Designing a minibinder against trafficking protein particle complex subunit 6A

The target was trafficking protein particle complex subunit 6A.

Target sequence: MADTVLFEFLHTEMVAELWAHDPDPGPGGQKMSLSVLEGMGFRVGQALGERLPRETLAFREELDVLKFLCKDLWVAVFQKQMDSLRTNHQGTYVLQDNSFPLLLPMASGLQYLEEAPKFLAFTCGLLRGALYTLGIESVVTASVAALPVCKFQVVIPKS

Starting binder sequence: MSLEEVRKEALDKMKEFAEKEGGIRAFFLYAFLKDWLDDLVDLGVKDESEETKEELKKLFRRLIKFIEEALRQ

All structures and binding effects described here were inferred by computation, and none was observed in an experiment.

The first trial changed R to T at position 25, in the binder's second helix, and the variant ranked far worse than the starting design. R25 had formed a salt bridge with target D3 and hydrogen bonds to the target backbone at D3, A76 and V77. Threonine is probably too short to replace those links, and the mutant could not be placed reliably on the target. The starting sequence remained the working design.

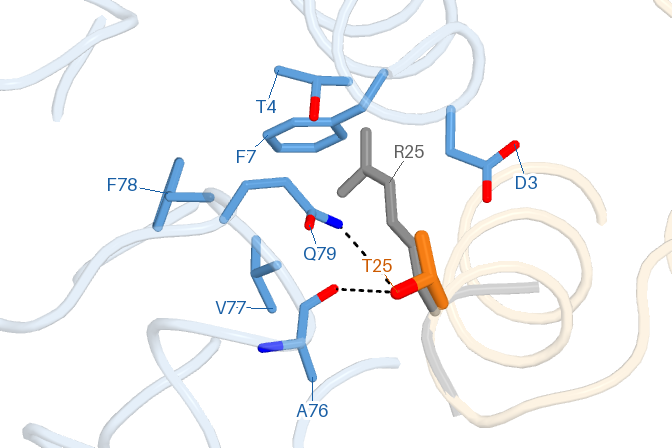
R to T at position 25 near target D3, A76, V77 and Q79, with the old side chain in gray, the new one in orange and target residues in blue. Each close-up shows one of several predicted models, with close polar atoms joined by dashes; the description keeps to bonds found in a majority of the models.

Trial 2 combined W to L at position 36, in the second helix, with R to A at position 62, in the third. The pair scored below the working design. Leucine kept the tryptophan's contacts with target L10, M14 and M40 but did not reach E13, while alanine gave up a salt bridge to that same glutamate. Either loss could have mattered, and neither mutation was kept.

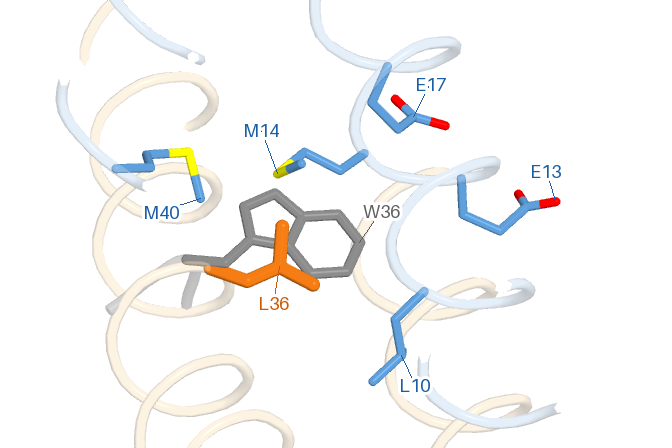
W to L at position 36, with target L10, E13, M14 and M40.

In trial 3, R to E at position 25 and F to Q at position 32 were together predicted to be strongly deleterious. No dependable binding arrangement emerged. Glutamate brought a negative charge to a site that had paired with target D3, and glutamine put a polar group where a ring had nestled among target F7, L10, M14 and F122. Both were plausible causes.

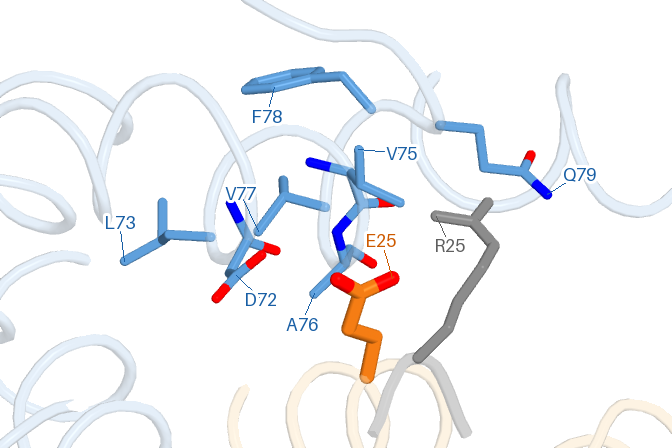
R to E at position 25, overlaid on the earlier design's pose, near target A76, V77 and Q79.

Trial 4 paired W to L at position 36 with F to E at position 66, and it ranked far worse. This time the leucine retained only target M14 and M40. On the binder's third helix, F66 had rested against target L6 and F9, whereas glutamate met F9 alone. Thinning the hydrophobic contact at both sites may explain the size of the drop.

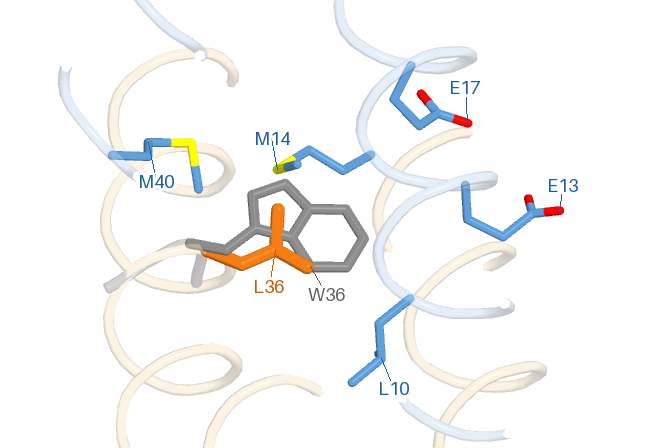
W to L at position 36, shown beside target L10, E13, M14 and M40.

D to K at position 39, in trial 5, was inferior by the score. The aspartate, on the second helix, had formed a salt bridge with target R43, but lysine only grazed target V36. Nearby binder D35 also lost its packing against target R43 and V44. A positive side chain seemed a poor neighbor for that arginine.

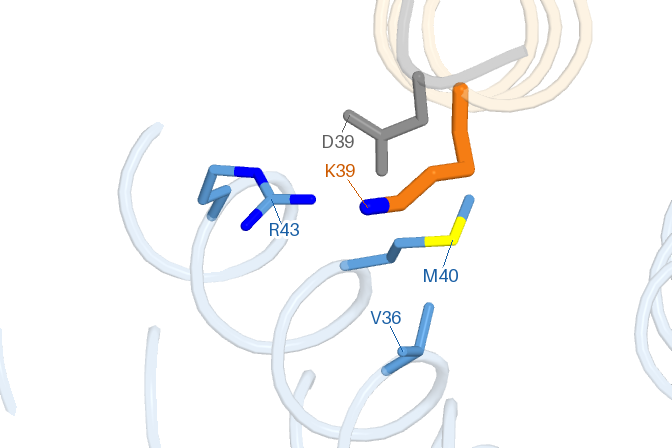
D to K at position 39, with target V36, M40 and R43.

Trial 6 made two mutations, D to I at position 39 and I to W at position 67, and scored below the working design. Isoleucine traded the salt bridge for nonpolar contact with target V36 and M40. The tryptophan, on the third helix, reached target L6, while binder M14 lost touch with it. The added hydrophobic contacts apparently did not make up for what was lost.

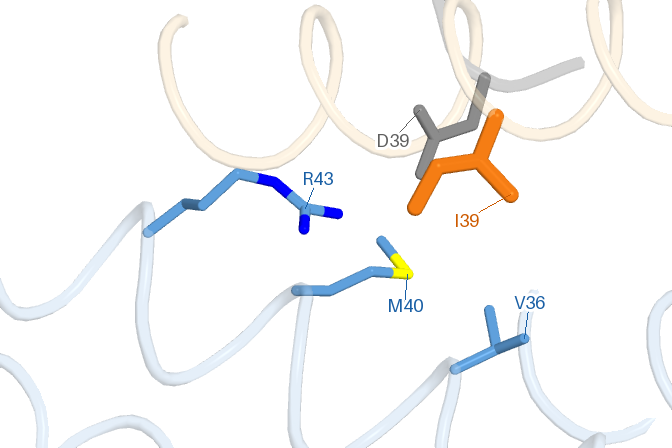
D to I at position 39, with target V36, M40 and R43.

Trial 7, F to D at position 27 in the second helix, ranked worse. The phenylalanine had lain across target A47, L48 and R51. Aspartate gained a salt bridge with R51 but let go of A47 and L48, and binder I24 lost much of its own packing. Covering this nonpolar patch seemed to be worth more than the new charge pair.

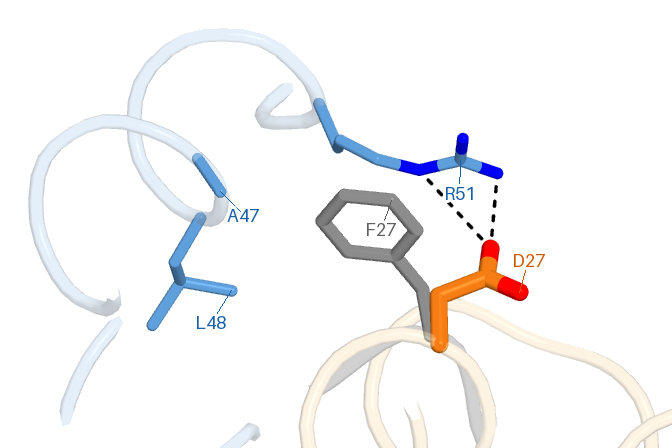
F to D at position 27, with target A47, L48 and R51.

In trial 8, L to H at position 56 in the third helix was predicted to be neutral. Histidine settled against target E17, which leucine had only brushed, and binder R7 formed a salt bridge with the same residue. Binder M14, however, lost target L6. The changes may have offset each other, and the working design stayed as it was.

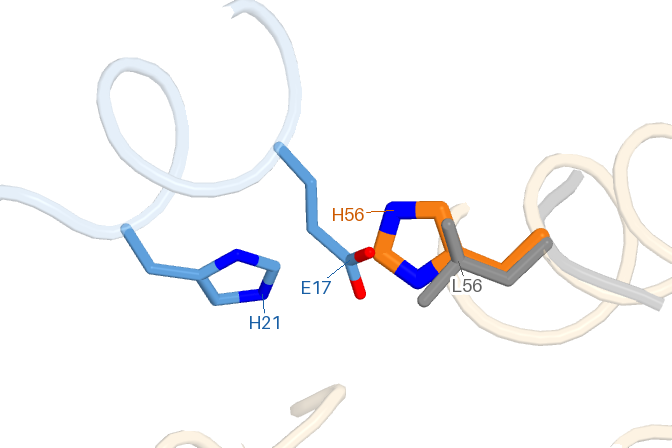
L to H at position 56, with the old binder overlaid on the new pose, near target E17 and H21.

Trial 9 joined F to L at position 32 with I to Y at position 67, and the result scored far below the working design. Its position on the target was uncertain. Leucine might have underfilled the space among target F7, L10, M14 and F122, but its effect could not be separated from the tyrosine's.

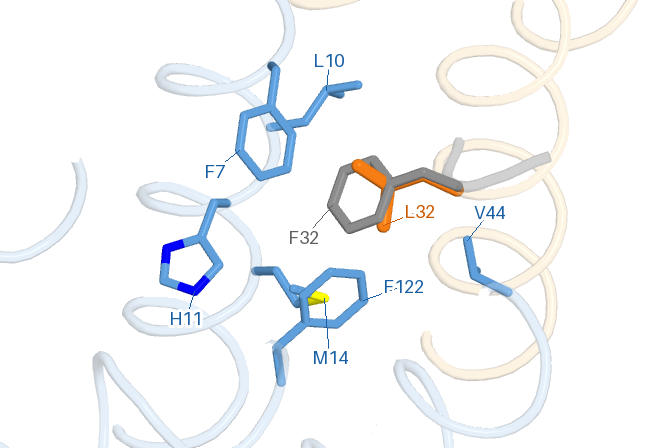
F to L at position 32, with target F7, L10, M14 and F122.

Trial 10 tested I to Y at position 67 alone, and it too ranked far worse. Again there was no trustworthy model of the complex, so the previous result could not be pinned on position 32. Binder I67 had made no consistent contact with the target, and the contacts did not explain the drop. Tyrosine may have disturbed the packing of the binder's own helices.

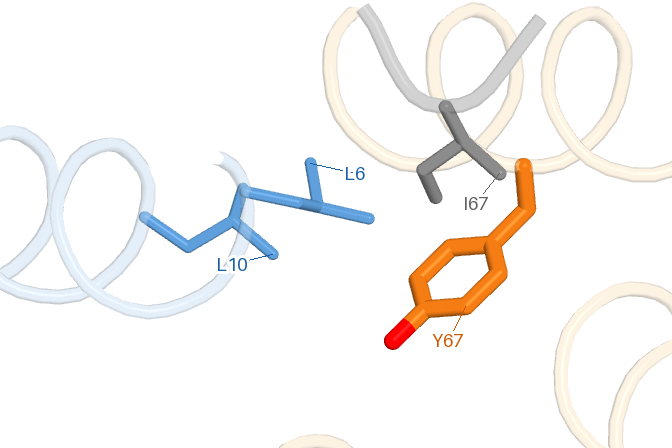
I to Y at position 67, with target L6 and L10.

D to E at position 39, in trial 11, scored about level with the working design and was not kept. Glutamate preserved the salt bridge with target R43 and added contact with target M40, although binder D35 lost some packing. Set beside the lysine result, this suggested that charge mattered more here than length.

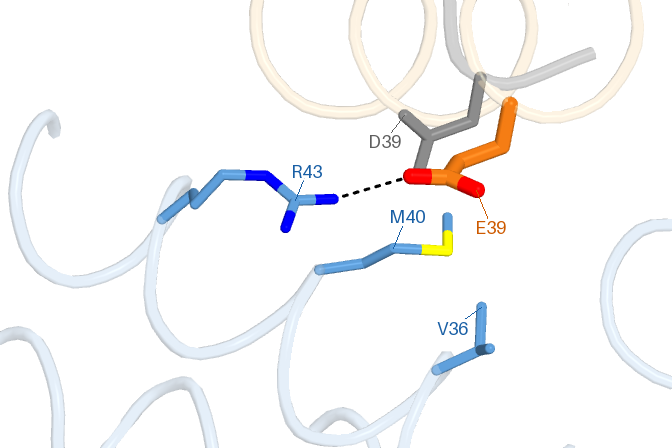
D to E at position 39, with target V36, M40 and R43.

Trial 12 changed I to E at position 24, in the second helix, and was predicted to be beneficial. Isoleucine had touched target L48, R51, L52 and A76. Glutamate stayed against L52 and formed a salt bridge with R51, while binder R25 lost its links to target A76. Unlike the aspartate of trial 7, this acid paired with R51 while leaving binder F27 in place, which may explain the different outcome. The variant became the working design.

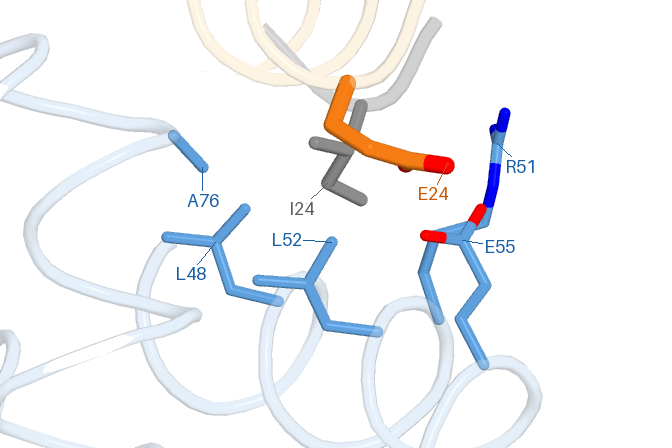
I to E at position 24, with target L48, R51, L52 and A76.

In trial 13, E to V at position 21, in the first helix, ranked better than the new working design. The glutamate had sat close to target D3, putting like charges side by side. Valine still touched D3 but carried no charge, so relief of repulsion was the likely benefit. It was carried forward along with E24.

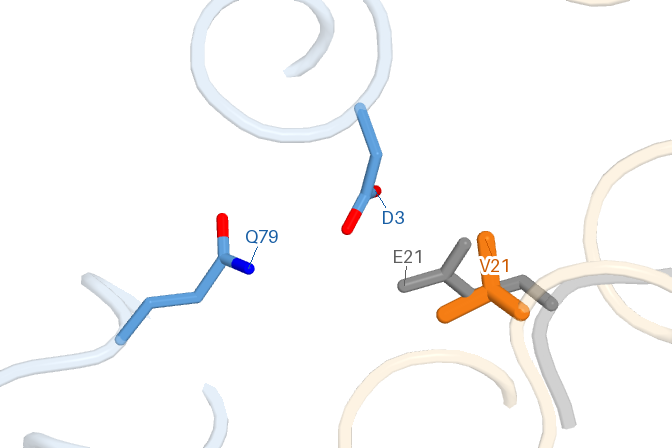
E to V at position 21, with target D3 and Q79.

Trial 14, W to V at position 36, was far inferior by the score. Valine reached target M14 and M40 but not L10 or E13, and binder F17 also lost target L6. The small side chain apparently could not span the surface that tryptophan had covered, a reading consistent with both earlier leucine variants. Tryptophan stayed.

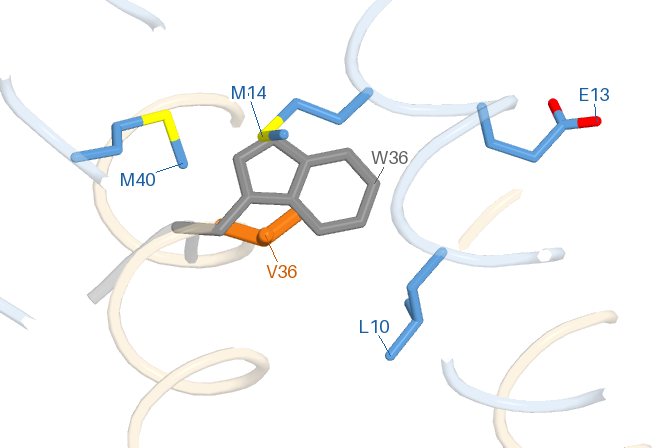
W to V at position 36, with target L10, E13, M14 and M40.

F to Y at position 28 in the second helix, the mutation in trial 15, was predicted to be strongly deleterious. The phenylalanine had been surrounded by target F7, V44, L48 and V77, and the tyrosine variant found no convincing fit. Its extra hydroxyl probably lacked either room or a hydrogen bond partner in that oily pocket.

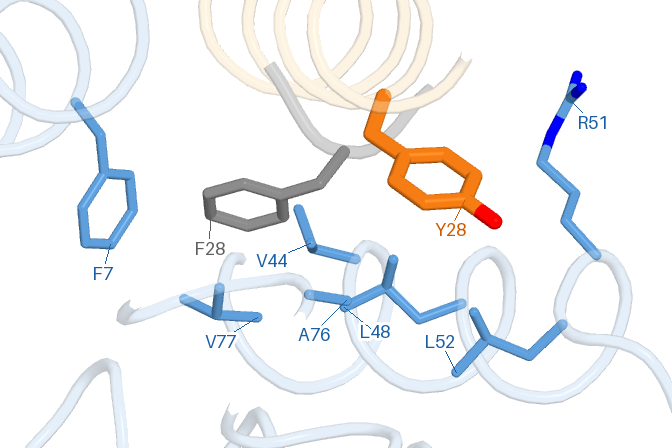
F to Y at position 28, with target F7, V44, L48 and V77.

Trial 16 introduced L to R at position 43 and E to R at position 55, and the pair scored above the working design. Neither original residue had engaged the target consistently. Binder R55, on the third helix, formed a salt bridge with target E17 and lay against target H21, making a hydrogen bond to it. Binder R43, on the second helix, merely skimmed target V36. Elsewhere, binder F28 gained target F122, and binder D39 exchanged its salt bridge with target R43 for contact with M40. R55 had the more obvious new interactions, but neither mutation was tested alone. Both entered the working design.

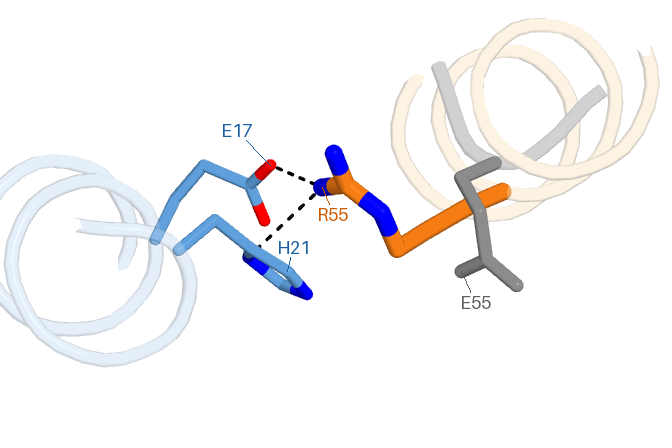
E to R at position 55, with target E17 and H21.

In trial 17, D to E at position 35 in the second helix ranked about the same. Both acids lay against target R43 and V44 and formed a salt bridge with the arginine. The extra length seemed to add nothing, and aspartate was retained.

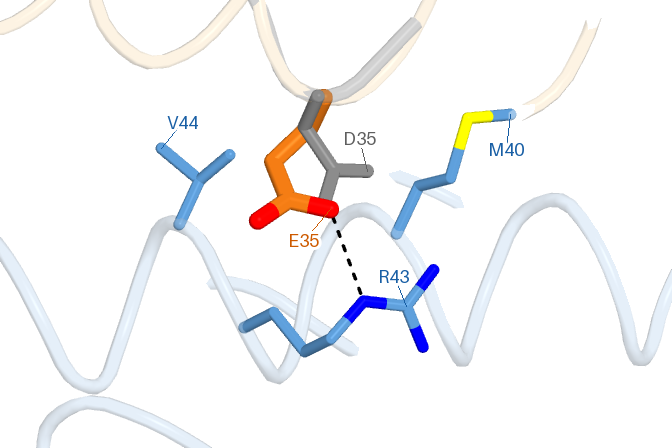
D to E at position 35, with target M40, R43 and V44.

The best design overall came from trial 16. It carried E to V at position 21, I to E at position 24, L to R at position 43 and E to R at position 55. It ranked far better than the start, and its interface was predicted with confidence.

Final binder sequence: MSLEEVRKEALDKMKEFAEKVGGERAFFLYAFLKDWLDDLVDRGVKDESEETKERLKKLFRRLIKFIEEALRQ

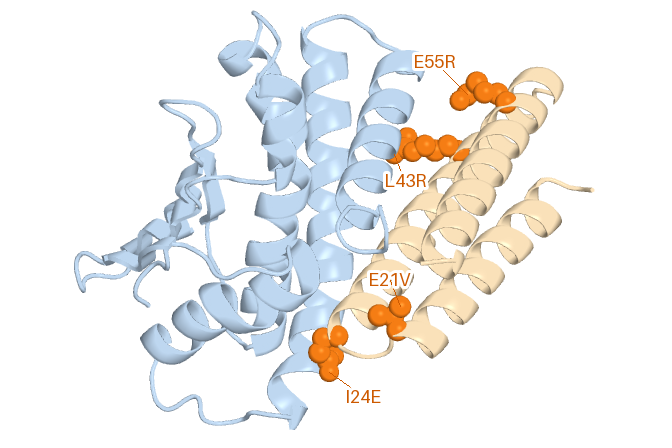
The whole final complex, with the target in pale blue, the binder in pale orange and side chains that differ from the start as orange spheres.

Against this target, the predictions favored a binder with large aromatic side chains along its second helix: F27 against target A47 and L48, F28 among F7, V44, L48 and V77, F32 beside L10 and F122, and W36 across L10, E13, M14 and M40. Binder M14, F17 and F66 extended that surface over target L6.

Around this core, they favored complementary polar groups: arginine at binder position 25 to reach the target backbone, an acid at 24 for target R51, either acid at 35 for target R43, and an uncharged residue at 21 beside target D3. The best design also set arginines at 55 and 62 against target E17 and E13, although their separate contributions were not established. The predictions argued against shrinking W36, replacing R25 with a short or acidic residue, making the aromatic core more polar, and placing lysine at 39 or tyrosine at 67.